The target is a PTS EIIB type-3 domain-containing protein.

Target sequence: MRVLIVCSWGMSTSLLVDSMLAAAQERGCELSVEALSAGEYAERVDACDIVLIAPQIRHLRKSIEKLAASAGKPVALIEPFHYATMNGQAVLEQVLSLLPSEGKTAT

Starting nanobody, numbered sequentially along the chain: EVQLVESGGGLVQPGGSLRLSCVGSGRGFDDYFVGWYRQAPGQEPEFLARIADDGELFYADSVKGRFTISRDLAKSTVYLQMDYLKPEDTAVYYCNAINVPLASEAWGQGTQVTVSS

Modelled complex:
Amino acid sequence: MRVLIVCSWGMSTSLLVDSMLAAAQERGCELSVEALSAGEYAERVDACDIVLIAPQIRHLRKSIEKLAASAGKPVALIEPFHYATMNGQAVLEQVLSLLPSEGKTAT
Amino acid sequence: EVQLVESGGGLVQPGGSLRLSCVGSGRGFDDYFVGWYRQAPGQEPEFLARIADDGELFYADSVKGRFTISRDLAKSTVYLQMDYLKPEDTAVYYCNAINVPLASEAWGQGTQVTVSS
Repeated sequence: MRVLIVCSWGMSTSLLVDSMLAAAQERGCELSVEALSAGEYAERVDACDIVLIAPQIRHLRKSIEKLAASAGKPVALIEPFHYATMNGQAVLEQVLSLLPSEGKTAT
Repeated sequence: EVQLVESGGGLVQPGGSLRLSCVGSGRGFDDYFVGWYRQAPGQEPEFLARIADDGELFYADSVKGRFTISRDLAKSTVYLQMDYLKPEDTAVYYCNAINVPLASEAWGQGTQVTVSS
């Protein structure tokens, strides 16, 4: 499962990404996460399974969502609280809720 | 392909005003989302304001009520009107233009704003 995080210039997401990867490992879920700027996003969107929008770049949300829809990719804004607290488990739960087969695991 | 030139920075007293200009050139500039960021030494870059291609406006809470973004399509120019300036507004101010579907993003070279008594 490949996740793109679209984020703002100069923003570090490495702690959140590390937390998401740890949560995925605990679940036995294969996960890759790439963080990139909105200017790089269009070139990578076809190669991902889901798009996440960092809260700091919500002023571009409409344009990011429109391109994701055209590419047939689910998209969500990362909950600001989960981003601020680097809660990779909660963000992974957002991802899984949007993916029909991955997010619908019984129990 | 899009190029941006900022101007209008300078030294101003606390409580003063400045208007920054961002002149865009290149194909399709009117369809870009255009905004302003600033960065002070030793600090992370800060988003300030953006105007969408359809005219929707966005402001950071830190500047809402003091800063106003506007666009003159005939002049291919975006303005940042800054009122009631404070010493903490001292930074290099950058214009940014982005067209997400085209993977096209441009930054200006920056203009220094210094607020000092």

Everything said here about binding is predicted from a modelled interface, with structures and outcomes alike computed rather than measured.

## Variant 1: I98D

The first replacement put aspartate at I98 in the binder's CDR3, where isoleucine had rested against target A38 and L60. The variant scored far below the starting design, which remained the incumbent. It could not be placed reliably on the target, so there were no new contacts to inspect. A likely explanation is that a carboxylate between alanine and leucine side chains gives up water and gets no polar partner in return.

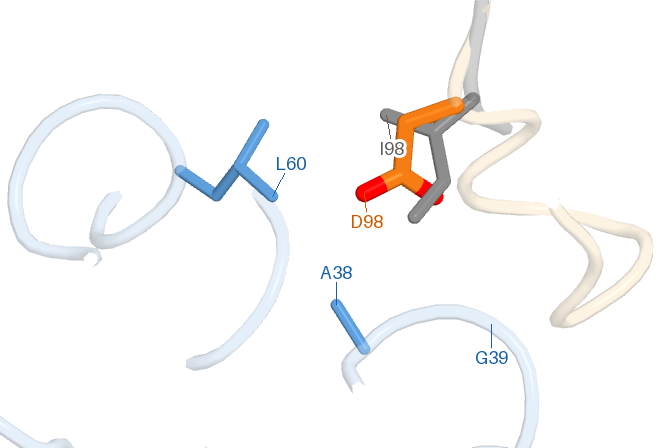
I98D laid onto the earlier design's pose, with the old side chain in gray, the new one in orange and target A38, G39 and L60 in blue. These views use one predicted model apiece and draw its polar contacts as dashes; the text counts only contacts that most of the models share.

## Variant 2: I98V

The same isoleucine, next to target A38 and L60, was shortened by one carbon to valine. This was a better predicted binder and became the incumbent. V98 still touched L60 but no longer reached A38. The contacts do not explain the gain, though a smaller side chain that stays branched and nonpolar may let the loop settle more comfortably.

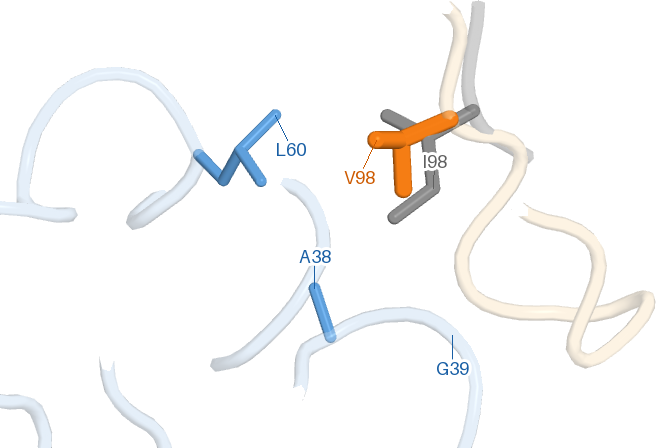
I98V with target A38, G39 and L60.

## Variant 3: F58L

Binder F58, in CDR2, lay against target H59 and was replaced by leucine. The predicted loss was large, and phenylalanine stayed. No dependable binding arrangement emerged. Leucine is also hydrophobic, so the missing ingredient was probably the flat aromatic ring, which offers a histidine a broader surface than a branched chain can.

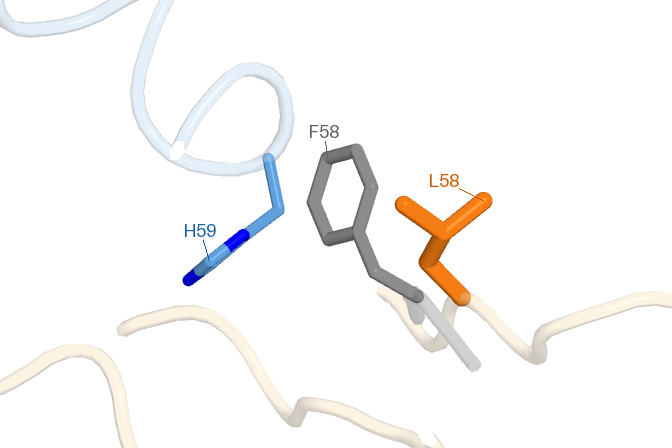
F58L beside target H59.

## Variant 4: F33T

In CDR1, threonine replaced F33, whose ring had covered target L60 and S63. This variant scored far below the incumbent and was dropped. Its position on the target was too uncertain to assign contacts. Threonine is short and partly polar, and it plausibly left much of the target's leucine uncovered.

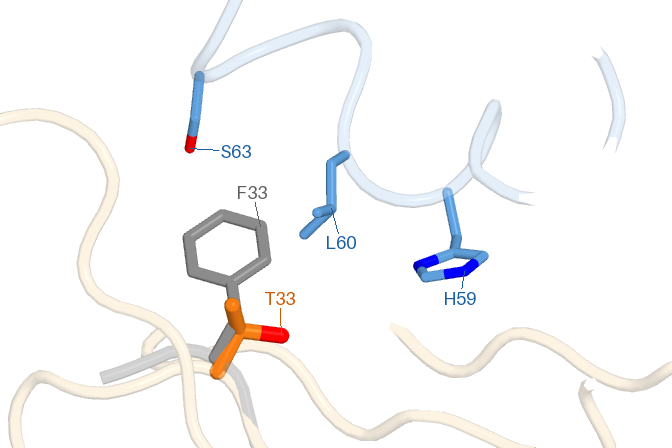
F33T with target H59, L60 and S63.

## Variant 5: V100M

V100 in CDR3, which touched target Y41, S63 and I64, was changed to methionine. The result was a predicted gain, and the new incumbent carried both I98V and V100M.

M100 kept the valine's partners, extended to target A38 and L67, and made a backbone hydrogen bond to S63. Its long, flexible side chain probably filled this largely nonpolar patch of helical surface more completely. Other contacts shifted as well: binder F33 reached target K62, binder P101 met target K66, and binder E105 hydrogen-bonded to the backbone of target G39. Binder A103 lost touch with target E43.

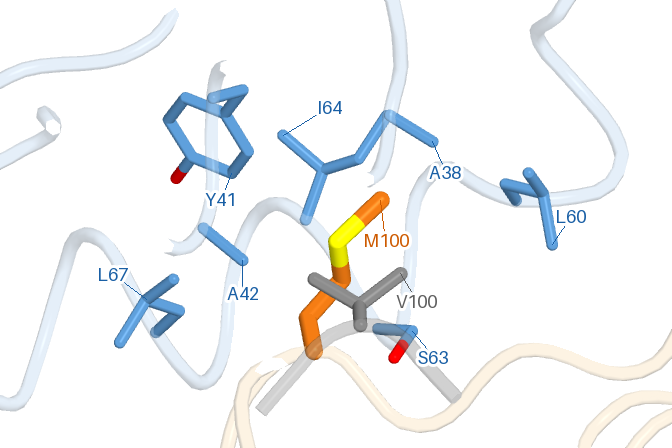
V100M among target A38, Y41, A42, L60, S63, I64 and L67.

## Variant 6: F33I and D54E

Isoleucine replaced F33, then in contact with target L60, K62 and S63, while glutamate replaced D54 in CDR2, which formed a salt bridge with K62. The pair made a poorer predicted binder, and neither was kept.

I33 touched only L60, and E54 had no lasting partner. Binder D53 gained hydrogen bonds to target S63, including its backbone, but M100 lost its own bond to S63 and P101 parted from target K66. Reduced coverage at position 33 and the broken salt bridge are both plausible causes, and this variant could not separate them.

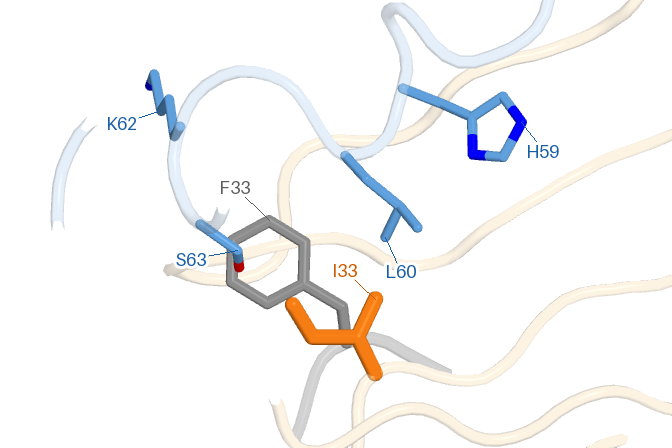
F33I with target H59, L60, K62 and S63.

## Variant 7: R50L and F58T

Two CDR2 residues changed together, R50 to leucine and F58 to threonine. The arginine had hydrogen-bonded to target H59 and lain along H59 and L60, and the phenylalanine had also leaned on H59. A large predicted loss followed, leaving the incumbent in place.

The model gave no trustworthy placement. Leucine cannot supply the side-chain hydrogen bond and threonine has no ring, so the histidine probably lost both polar and aromatic support. Since a replacement at F58 alone had already been very costly, the share due to R50L is unknown.

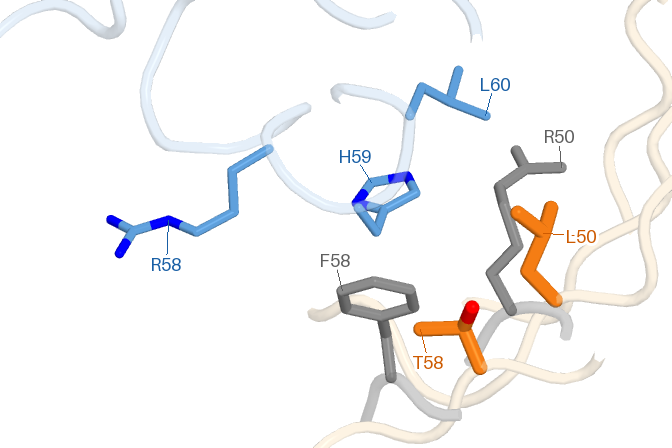
R50L and F58T with target R58, H59 and L60.

## Variant 8: G28N and F33Y

Within CDR1, asparagine replaced G28, which had no persistent contact with the target, and tyrosine replaced F33, which touched target L60, K62 and S63. The variant scored above the incumbent and took its place, so both replacements were carried forward.

N28 likewise found no partner, and Y33 sat against L60 and S63 without K62. Binder V98 regained target A38, while the D54 salt bridge to K62, the M100 backbone bond to S63 and the P101 contact with target K66 disappeared. Tyrosine preserves the ring and adds a hydroxyl, which may suit a spot where leucine borders serine. However, no hydrogen bond from that hydroxyl appeared, and N28 could have contributed through loop shape.

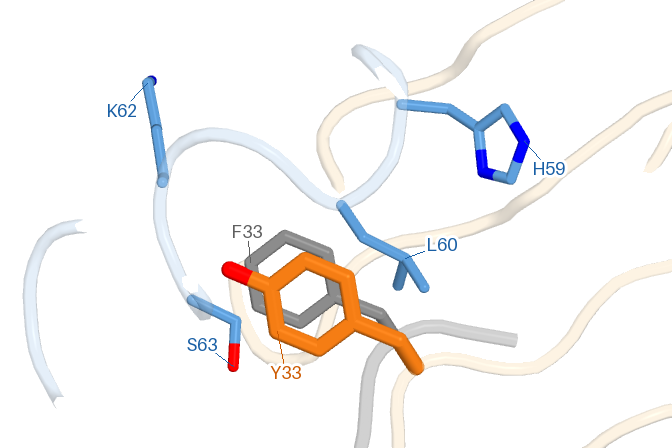
F33Y with target H59, L60, K62 and S63.

## Variant 9: P101A

P101 in CDR3, by now without a stable target contact, became alanine. Predicted binding was essentially unchanged, and the incumbent kept its proline. A101 did not engage the target either. The loop apparently did not depend on proline's backbone rigidity here.

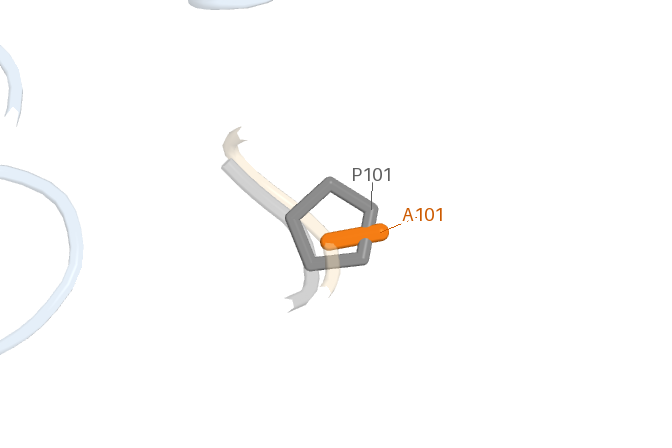
P101A, with no target residue near enough to draw.

## Variant 10: D54E

This time D54 was lengthened to glutamate on its own. In the incumbent, the aspartate had no regular partner on the target. The variant was a far poorer predicted binder and was discarded. E54 had no such partner either, so the contacts leave the result unexplained. With the charge preserved, one possibility is that the shorter aspartate helps shape the CDR2 turn.

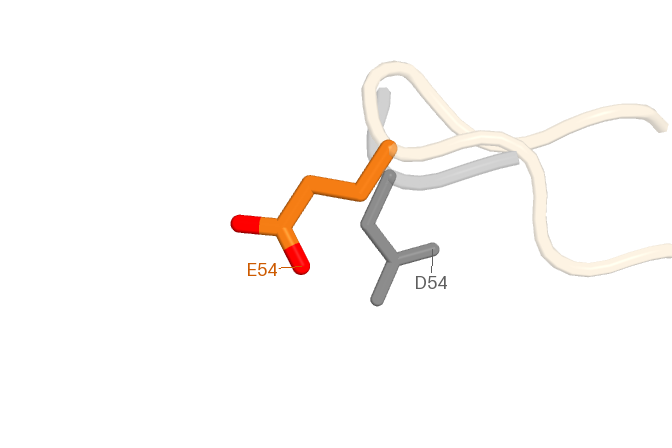
D54E, with no target residue within drawing range.

## Variant 11: D54E and N99S

D54E was next combined with serine in place of N99 in CDR3. Neither original residue held a consistent contact with the target. The combination scored far below the incumbent and was not adopted. Neither new residue engaged the target, and the binder's framework Q39 lost its contact with target W9. D54E had produced a large loss alone, so it probably sufficed here too, and N99S did not rescue it.

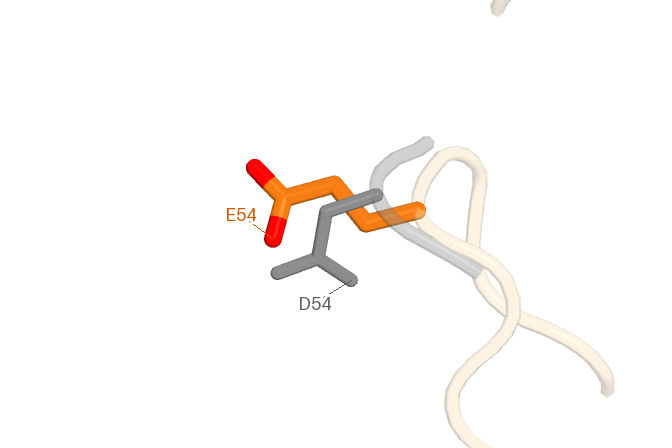
D54E in the paired variant, with no target residue close enough to show.

## Variant 12: F58W

Tryptophan replaced binder F58, the ring beside target H59. The variant scored about level with the incumbent, which was retained. W58 kept H59 and also touched target R58, but the added contact brought no clear predicted benefit. Together with the leucine result, this suggests that the position needs an aromatic face and that phenylalanine already supplies enough.

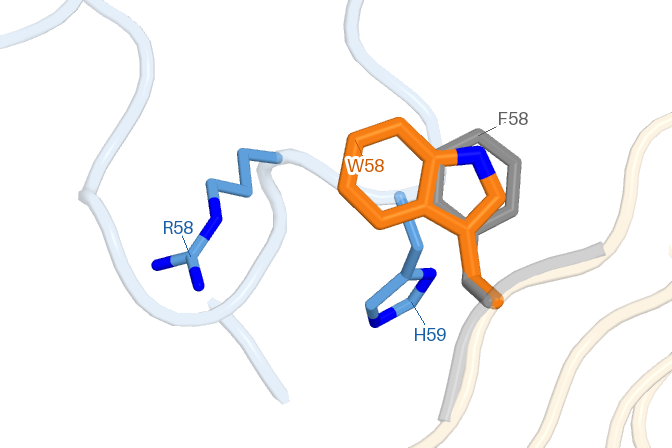
F58W beside target R58 and H59.

## Variant 13: Y33F and F58W

Y33, lying on target L60 and S63, went back to phenylalanine, and F58, against target H59, again became tryptophan. Together they gave a predicted loss, so the incumbent stood.

F33 added target K62 to its contacts, and W58 touched target R58 and H59. Binder D53 and D54 formed salt bridges with target K66 and K62 respectively, and M100 recovered its backbone bond to S63. Meanwhile, binder Y37 lost a hydrogen bond to target S8, and V98 lost target A38. Because F58W alone was neutral, removing the tyrosine hydroxyl is the likelier cause, perhaps through a shift in how the binder sat. Extra salt bridges did not guarantee a better prediction.

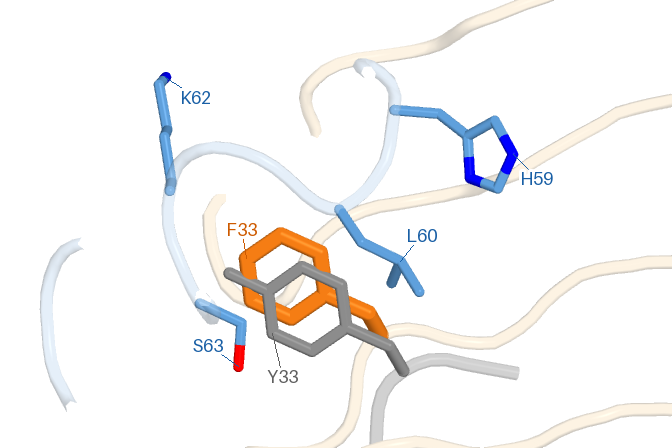
Y33F with target H59, L60, K62 and S63.

## Variant 14: N99S and P101A

The CDR3 residues flanking M100, neither in sustained contact with the target, were replaced: N99 by serine and P101 by alanine. There was no appreciable predicted gain or loss, and neither was carried forward. The new residues also lacked target partners, although M100 additionally reached target A42. Both flanking positions seemed to tolerate these small side chains.

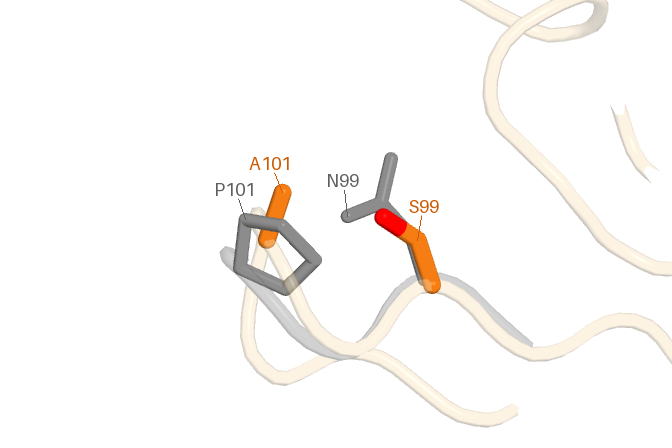
N99S and P101A, with no target residue near enough to appear.

## Variant 15: Y33F and E105R

Y33F removed the hydroxyl from the ring against target L60 and S63, while E105R reversed the charge of the CDR3 residue that hydrogen-bonded to the backbone of target G39. This made a far poorer predicted binder, and the incumbent was unchanged.

No reliable complex was obtained. Glutamate can accept a hydrogen bond from a backbone amide, whereas arginine's side chain is a donor, which may explain part of the loss. Y33F was already suspect, though, and E105R was not tested alone.

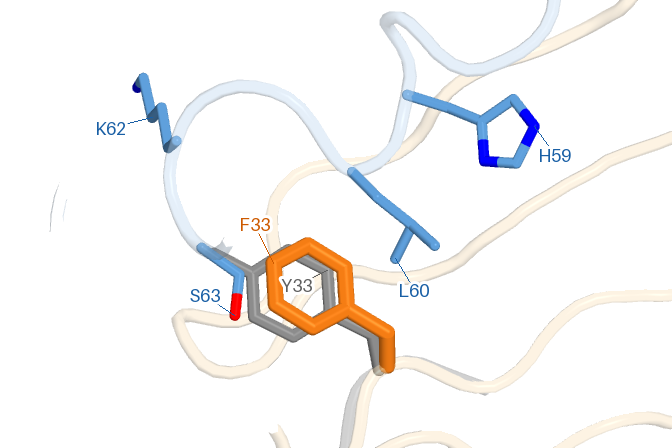
Y33F laid onto the earlier design's pose, with target H59, L60, K62 and S63.

## Variant 16: E56D

E56 in CDR2, which formed a salt bridge with target K62, was shortened to aspartate. The prediction hardly moved, and the incumbent kept glutamate. D56 made the same salt bridge, probably because the flexible lysine could meet a carboxylate at either length.

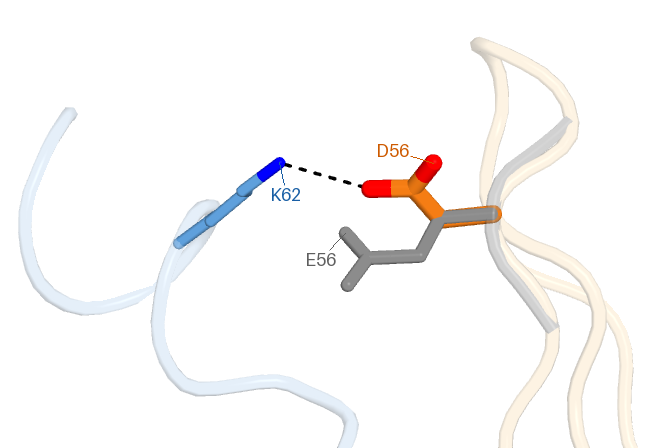
E56D beside target K62.

## The resulting design

The best design overall was variant 8, carrying G28N, F33Y, I98V and V100M. It was a far better predicted binder than the starting nanobody, although confidence in its modelled interface was only moderate.

Final sequence: EVQLVESGGGLVQPGGSLRLSCVGSGRNFDDYYVGWYRQAPGQEPEFLARIADDGELFYADSVKGRFTISRDLAKSTVYLQMDYLKPEDTAVYYCNAVNMPLASEAWGQGTQVTVSS

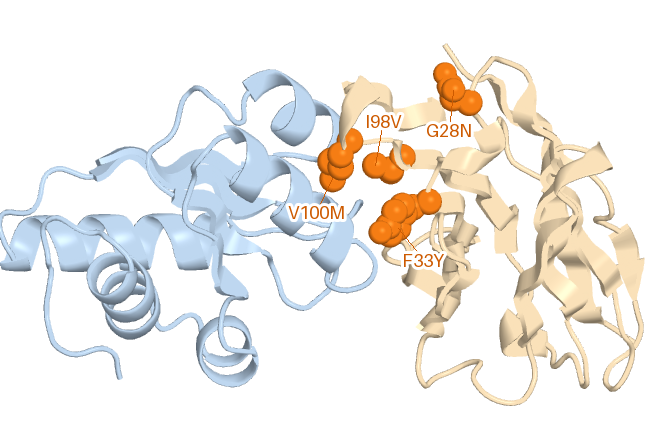
The whole final complex, with the target in pale blue, the binder in pale orange and the side chains that differ from the start as orange spheres.

## What this target wants from a binder

The predictions favor nonpolar CDR3 side chains against target A38, Y41, L60, I64 and L67, with size matched to the position: compact valine at binder 98 and longer methionine at 100. They also favor aromatic rings at binder 33, probably tyrosine by preference, over target L60 and S63, and at binder 58, either phenylalanine or tryptophan, against target H59.

Polar support in the model comes from binder R50 bonding to target H59, binder E105 bonding to the backbone of target G39, and either acidic residue at binder 56 pairing with target K62. The binder's framework residues Y37, Q39, P45, Y94 and W107 surround target W9, and its F47 adjoins target H59, but none was varied, so their preferences are untested.

The predictions argue against a negative charge at binder 98, loss of the ring at 33 or 58, and glutamate at 54, conservative as that replacement looks. They also suggest leaving R50 and E105 alone, though that evidence comes only from paired replacements.